The target is a bacterial bAvd-like domain-containing protein, with this sequence: MPLVHTLYAAYAAWHDILLKFPKAERYSLGETISRRLLETIELILGAASTADAAEKLKHLREASAKLDTLKLLVRLAKDCRCLPNQHYLDMESRLHEAGKMIGGWLKSIG

Its binding site is mostly helical. Val4, His5, Tyr8 and Tyr11 line one stretch, while a second runs from Glu31 through Leu38, Ile41, Glu42 and Leu45 to Ser49. Loops contribute Met1 and Tyr27.

The starting design is an 82-residue minibinder that meets the site with its second and third helices: MSEAEKLFEEVREKFGEFYGDLFEMMMEQSIIFLIYQLRGEFDERGYDVDDEEVAEKILKIAKKKIYKEFAKRAEKFIKAFS

The predicted pose of the binder on its target:
């Protein structure tokens, strides 16, 4: 699934950013972003693993909400100077792409 | 080998290394995140989270819960794509 690969690549890119994250924020804001990325992957795999349309929609809507929160948290990390602007723009692009794929999937079911 | 790990091997065999490795990575990271969460909860309740016995209990709780969850997730994935 392209969406799963996109989210995995976003997690891998975030892992590299986290290695250089300020220690004061690494295990708070940094870890929170990592956990939400992982939870989003889990929700997408859950949506793919069910045939029930109502359950699939529930997983996808929750993933979309977590992804929206992720965009805000990554911006907060940039605003707090936890990562360079170039890395922020890269992460924002990846999350935007994933958001478009989730939106398309939601429309295909609806 | 745990039930979850056996199911991850089945995922690798049926759907490729990427998905098997993905399930394994997700389970390992989920254990770490749950350990951090439990340490916070135990600390708030007055436990010494640096005490070896407390740390071992937290690890046992986290692994037991997460292994069970990922066995279920892997099984559902295999069923949906079989």
């Amino acid at each position: 699934m392209p969406l799963v690969h996109t989210l995995y690549a976003a997690y891998a890119a975030w892992h590299d950013i986290l290695l250089k994250f300020p220690k004061a924020e690494r295990y708070s804001l940094g870890e929170t972003i990592s956990r939400r990325l992982l939870e989003t992957i889990e929700l997408i795999l859950g949506a793919a693993s069910t045939a029930d349309a109502a359950e699939k929609l529930k997983h996808l809507r929750e993933a979309s909400a977590k992804l929206d929160t992720l965009k805000l948290l990554v911006r907060l990390a940039k605003d707090c100077r936890c990562l360079p602007n170039q890395h922020y723009l890269d992460m924002e692009s990846r999350l935007h792409e994933a958001g478009k794929m989730i939106g398309g999937w939601l429309k295909s079911i609806g | 080998m745990s039930e979850a790990e056996k199911l991850f091997e089945e995922v690798r065999e049926k759907f490729g290394e990427f998905y098997g490795d993905l399930f394994e990575m997700m389970m390992e990271q989920s254990i770490i995140f749950l350990i951090y969460q439990l340490r916070g909860e135990f600390d708030e309740r007055g436990y010494d989270v640096d005490d070896e016995e407390v740390a071992e209990k937290i690890l046992k709780i986290a692994k037991k819960k997460i292994y069970k969850e990922f066995a279920k997730r892997a099984e559902k994935f295999i069923k949906a794509f079989s």

Every structure and every verdict on binding here comes from computation, not from experiment.

The first mutant combines L22M, F33R and K76L, and is predicted to bind more weakly than the start. Originally, binder Leu22 rests against target Tyr8, Ile41 and Leu45, Phe33 lies across target Glu31, Ser34, Arg35 and Leu38, and Lys76 grazes target Ser49. The mutant cannot be placed reliably on the target, so no single mutation can be blamed.

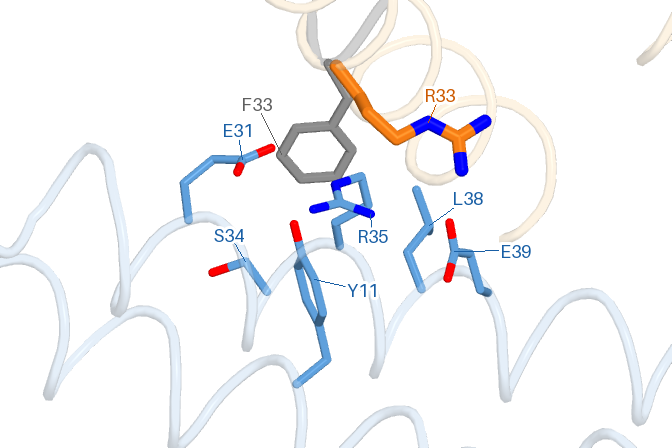
F33R is overlaid on the earlier pose near target Glu31, Arg35 and Leu38, with the old side chain gray, the new one orange and target residues blue. Only one of the repeated predictions is pictured each time, with dashes for its possible hydrogen bonds; the discussion ignores those that don't recur across predictions.

F33W, K76S and F77S together also weaken predicted binding. They enlarge the ring at binder position 33 and remove the one at 77 that meets target Leu45. Either could hurt, but the modelled pose is too uncertain to tell.

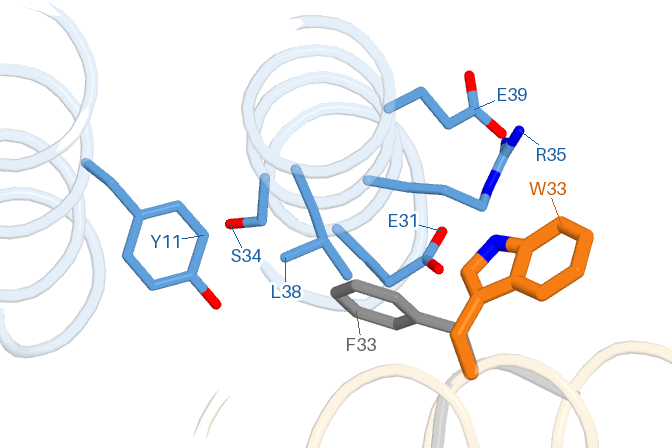
F33W is overlaid on the earlier pose beside target Glu31, Ser34, Arg35 and Leu38.

A80Q leaves predicted binding about the same. On the binder's third helix, glutamine keeps alanine's contact with target Ser49 and also reaches Ala51, to no evident benefit. The start remains the current lead.

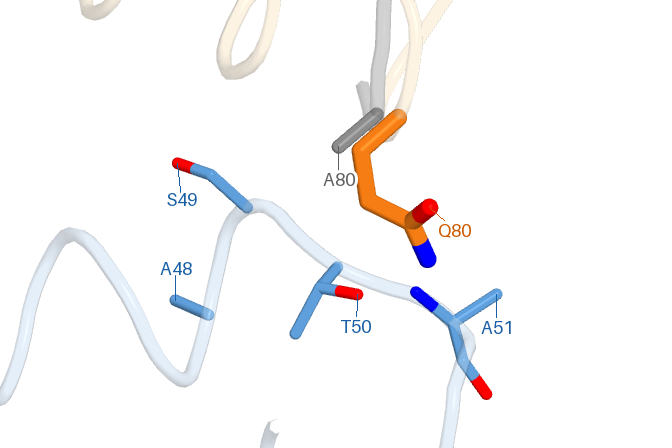
A80Q is shown with target Ala48, Ser49, Thr50 and Ala51.

With F23I, Q29L and A80Q, the design is predicted to bind more weakly. Binder Phe23 originally brushes target Leu45, and Gln29 makes a hydrogen bond to target Tyr11 that a leucine side chain cannot form. Since A80Q alone is neutral, suspicion falls on the other two mutations, though there is no dependable pose to inspect.

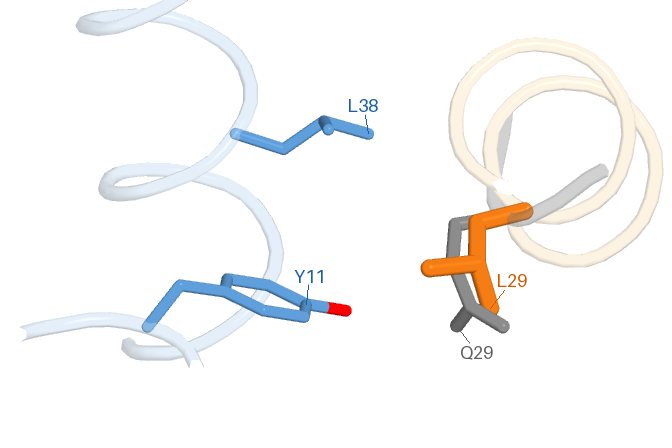
Q29L is superimposed on the earlier pose near target Tyr11 and Leu38.

The K76Y mutant is predicted to bind about as tightly as the current lead and is not kept. Lysine and tyrosine both merely skim target Ser49.

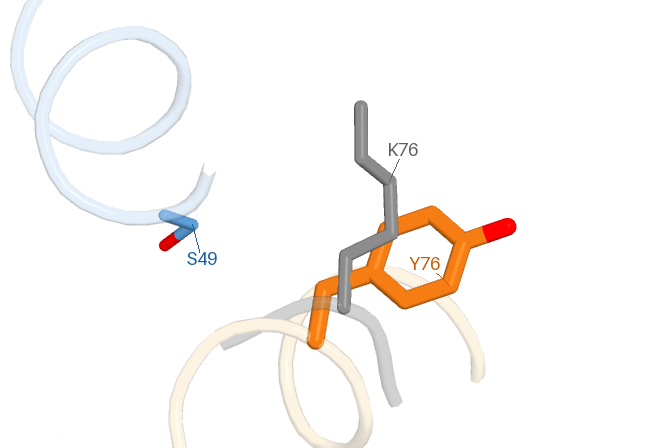
K76Y is shown beside target Ser49.

E69K is predicted to bind more tightly and becomes the current lead. Binder Glu69, on the third helix, has no steady contact with the target, whereas lysine forms a salt bridge with target Glu42. The gain plausibly comes from turning a like charge near that glutamate into an opposite one.

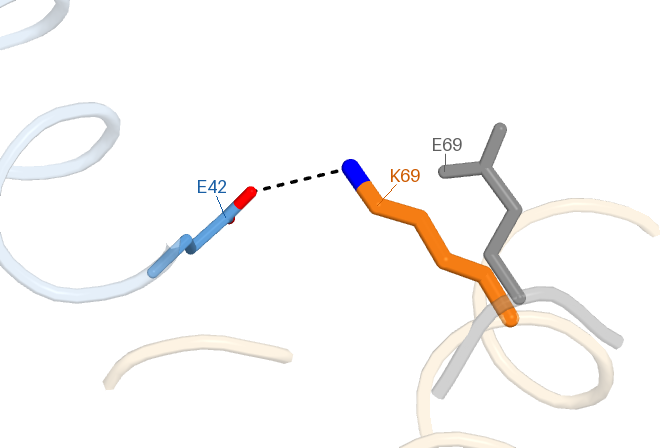
E69K is shown with target Glu42.

Adding M25R weakens predicted binding. This second-helix methionine lies against target Tyr8, Tyr11 and Leu38. Arginine still meets both tyrosines and hydrogen-bonds to Tyr8, but loses Leu38. Binder Leu22 also parts from target Leu45, and binder Gln29 loses its bond to target Tyr11, suggesting that the long, charged side chain unsettles its neighbours.

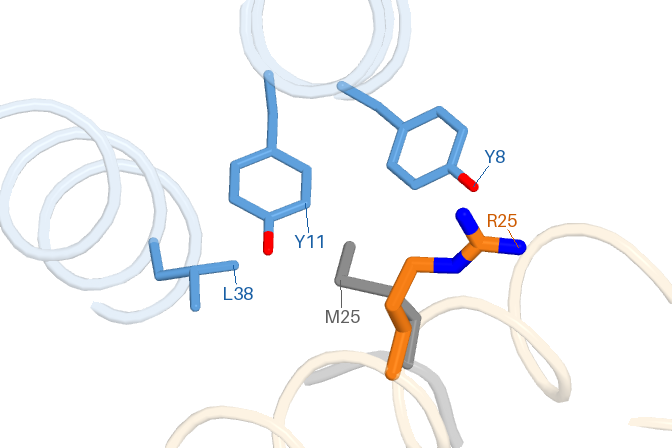
M25R appears among target Tyr8, Tyr11 and Leu38.

R73M is predicted to bind far more tightly and joins E69K in the current lead. Binder Arg73 both leans on target Glu42 and forms a salt bridge with it. Methionine keeps only the packing, while binder Phe23 now settles against target Leu45. With Lys69 already pairing with the glutamate, a second positive charge may be unnecessary, and a nonpolar side chain may let the helices sit more snugly.

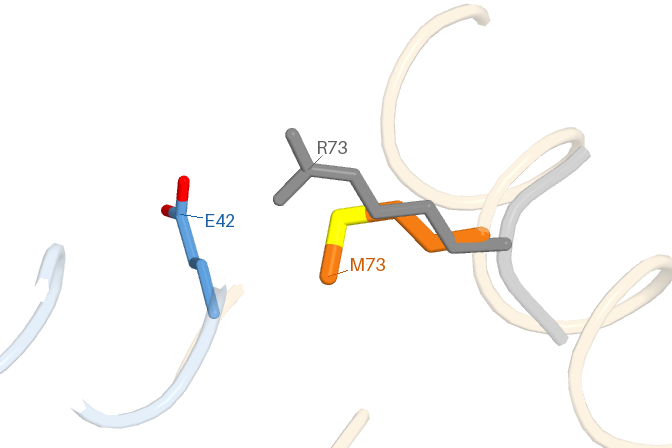
R73M is shown next to target Glu42.

With M25Y, the design is predicted to bind far more weakly. Methionine touches target Tyr8 and Tyr11, but the new tyrosine retains only Tyr11. A rigid ring probably fits this spot less well than a slender, flexible chain.

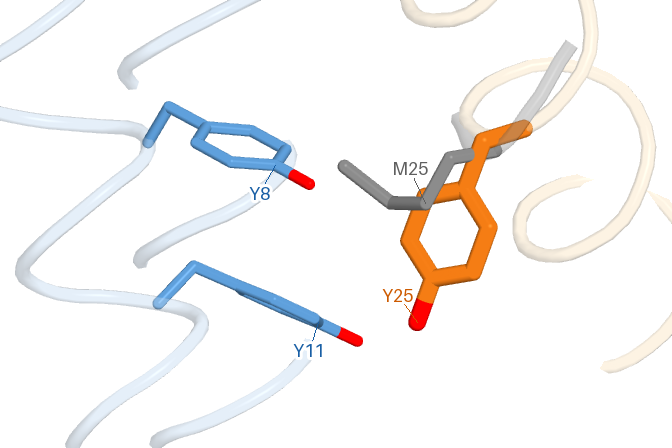
M25Y is shown with target Tyr8 and Tyr11.

Y19I gives weaker predicted binding. Binder Tyr19, on the second helix, hydrogen-bonds to the backbone of target Met1 and rests on Val4, while isoleucine only grazes Val4. Binder Phe18 and Phe77 also lose their respective contacts with target Val4 and Leu45. Either the missing ring or the missing hydrogen bond could be responsible.

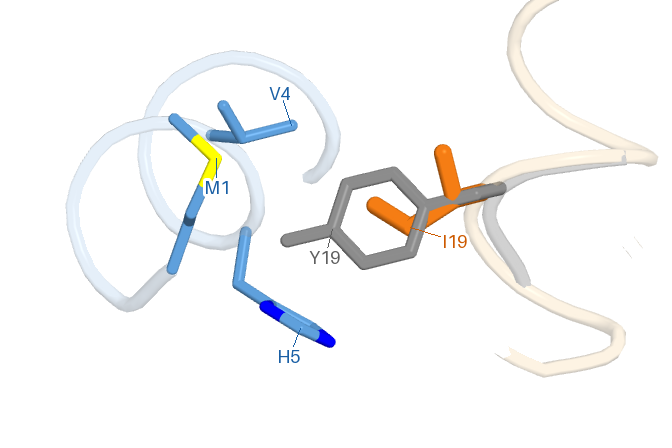
Y19I appears near target Met1, Val4 and His5.

The mutant carrying F33H, Y36H and F81N is predicted to bind more tightly, and all three mutations enter the current lead. Binder His33 gives up phenylalanine's contacts with target Ser34 and Leu38, but stays against Glu31 and Arg35 and hydrogen-bonds to Glu31. Binder His36 engages target Tyr27 and Glu31, which tyrosine hardly reaches, and also bonds to Glu31. Binder Asn81 trades packing against target Ala48 for a hydrogen bond to its backbone, while binder Met26 loses target Leu38. Polar partners seem to suit these two ends of the site, although the credit cannot be divided among them.

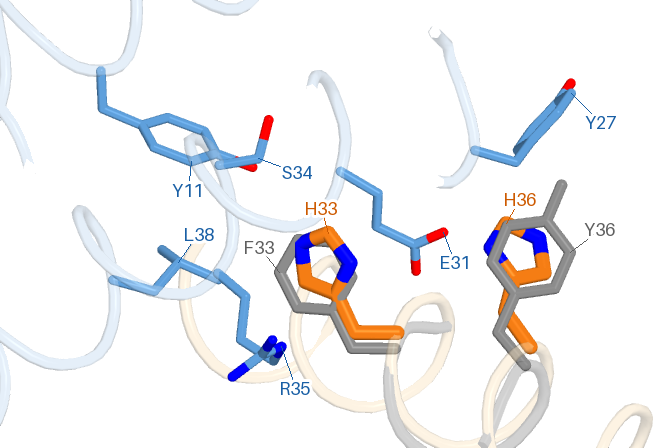
F33H and Y36H are shown with target Tyr27, Glu31, Ser34, Arg35 and Leu38.

Combining F18L, M25I and Q29N weakens predicted binding. Binder Leu18 keeps target His5 and Tyr8 but loses Val4, Ile25 exchanges target Tyr8 for Leu38, and Asn29 meets target Leu38 instead of bonding to Tyr11. Elsewhere, target Leu45 gains binder Tyr19 but loses Leu22, and binder His33 leaves target Glu31. All three new side chains are shorter, so lost reach is a plausible shared cause.

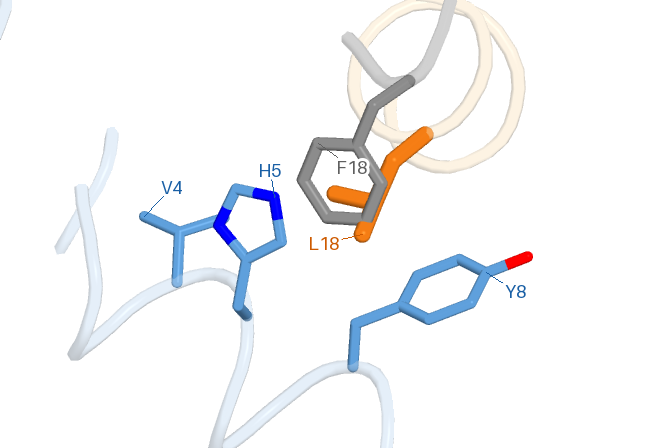
F18L is shown beside target Val4, His5 and Tyr8.

A mutant with L22V, K69R and F70R is likewise predicted to bind more weakly. Binder Val22 keeps target Tyr8 and picks up Val4, but no longer reaches Ile41 or Leu45. Binder Arg69 preserves the salt bridge to target Glu42, and Arg70 adds another where phenylalanine made only a glancing contact. Binder Met25 and Gln29 gain target Leu38. These additions apparently fail to offset the loss of larger hydrophobic side chains, though no mutation is tested separately.

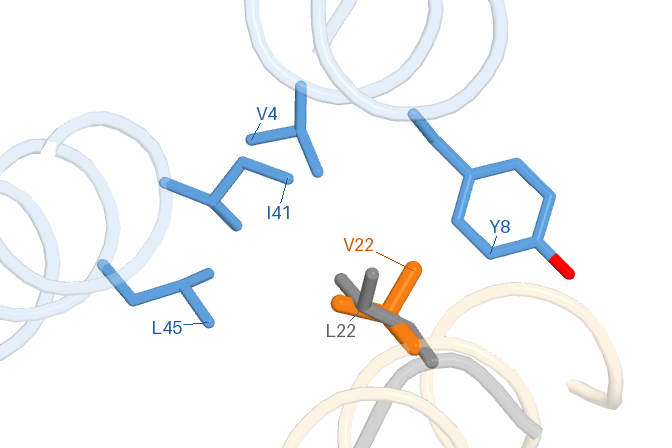
L22V appears among target Val4, Tyr8, Ile41 and Leu45.

Y19F makes little difference to predicted binding, and the current lead keeps its tyrosine. Phenylalanine loses the hydrogen bond to target Met1 and only brushes Met1, Val4 and Leu45, while binder Met26 regains target Leu38. Set beside Y19I, this suggests that the aromatic ring matters more than the hydroxyl.

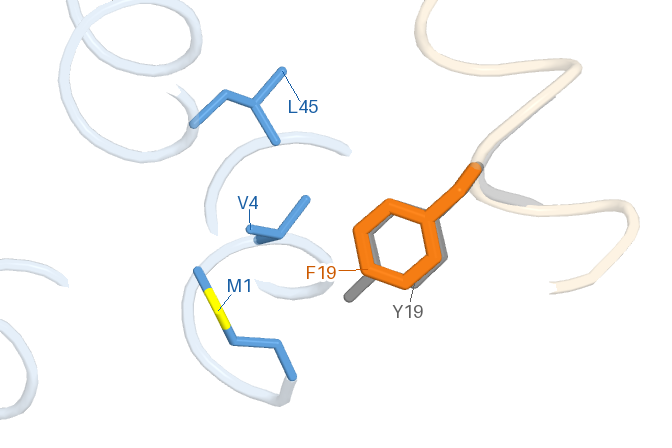
Y19F is shown with target Met1, Val4 and Leu45.

Together, M25F, H36R and R45N yield weaker predicted binding. Binder Phe25 still meets target Tyr8 and Tyr11, and binder Arg36 stays against target Tyr27 and Glu31, with a salt bridge to Glu31 in place of the hydrogen bond. Binder position 45 has no steady target contact either way, and binder Met26 regains target Leu38. The contacts do not explain the decline.

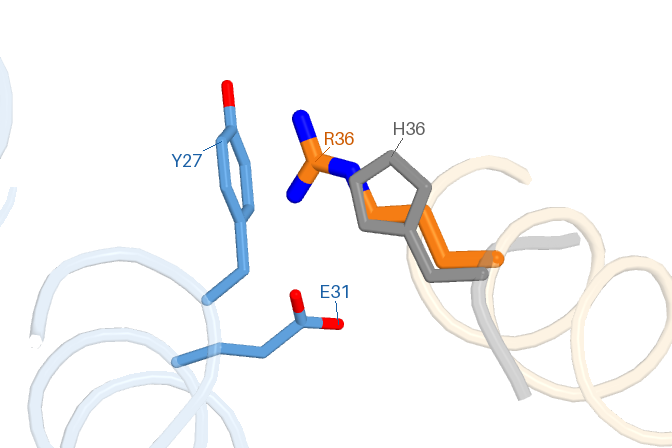
H36R is shown beside target Tyr27 and Glu31.

L22S is predicted to bind more weakly. Leucine spans target Tyr8, Ile41 and Leu45, whereas serine reaches only Tyr8, and the binder shifts on the site. Binder Phe18 trades target Val4 for Ala9, and binder Tyr19 moves from target Met1 and Val4 to His5 and Tyr8. Leucine's shape and nonpolar bulk appear to anchor the binder across both helical stretches.

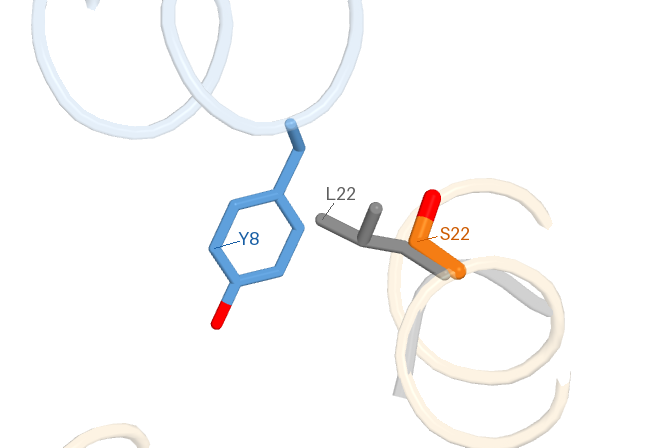
L22S is shown near target Tyr8, with the old binder overlaid on the new pose.

After F23Y, predicted binding is essentially unchanged, and the current lead stands. Both rings lie against target Leu45, so there seems to be room for the added hydroxyl.

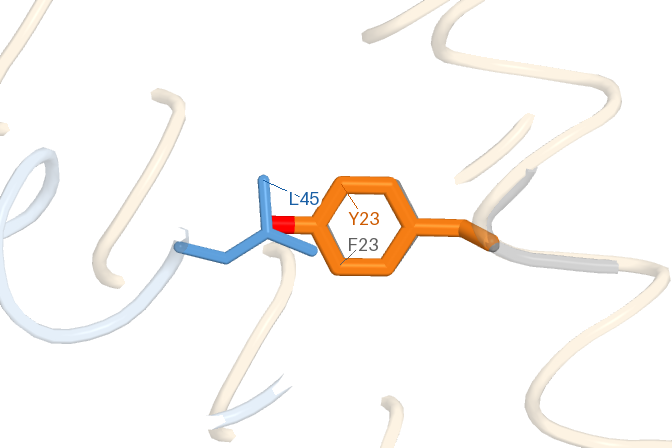
F23Y is shown with target Leu45.

F23N is predicted to bind far more weakly. A small polar amide replaces the ring that covers target Leu45, and no trustworthy pose emerges. Given that tyrosine is tolerated, the likely cause is the loss of a large aromatic surface.

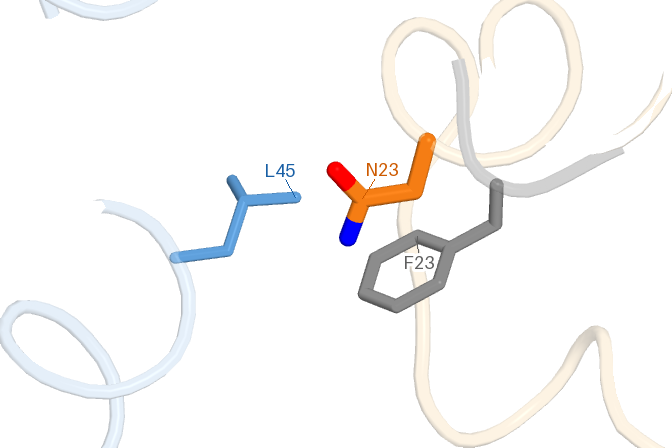
F23N is shown with target Leu45.

The best design overall carries F33H, Y36H, E69K, R73M and F81N, has a confidently modelled interface, and is predicted to bind far more tightly than the start: MSEAEKLFEEVREKFGEFYGDLFEMMMEQSIIHLIHQLRGEFDERGYDVDDEEVAEKILKIAKKKIYKKFAKMAEKFIKANS

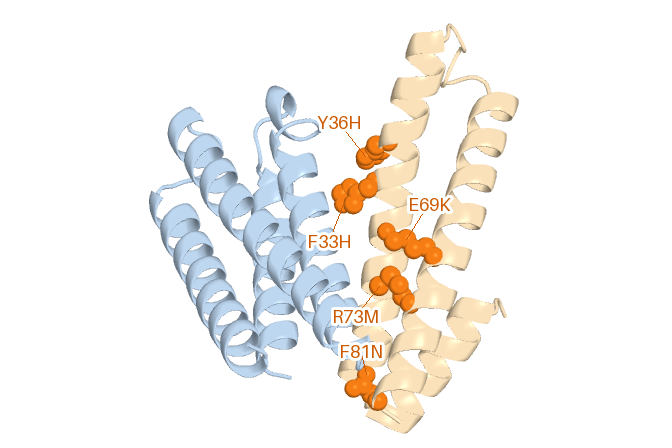
The whole final complex shows the target in pale blue and the binder in pale orange, with side chains that differ from the start as orange spheres.

The predictions favor a hydrophobic centre on the binder's second helix. That means leucine at 22 to span target Tyr8, Ile41 and Leu45, phenylalanine or tyrosine at 19 and 23, and methionine at 25 against target Tyr8 and Tyr11. Binder Phe18, Met26 and Phe77 extend this surface, and Gln29 hydrogen-bonds to target Tyr11, though none of these four is tested alone.

Around that centre, they favor lysine at binder position 69 to pair with target Glu42, with methionine beside it at 73. As a group, histidines at 33 and 36 facing target Glu31 and asparagine at 81 facing the backbone of target Ala48 are also favored. Binder positions 76 and 80 show no gain from the single mutations tried. The changes to avoid are small polar side chains at 22 or 23, isoleucine in place of the ring at 19, and arginine or tyrosine at 25. An extra hydrogen bond or salt bridge is not expected to help when it comes at the expense of the central packing.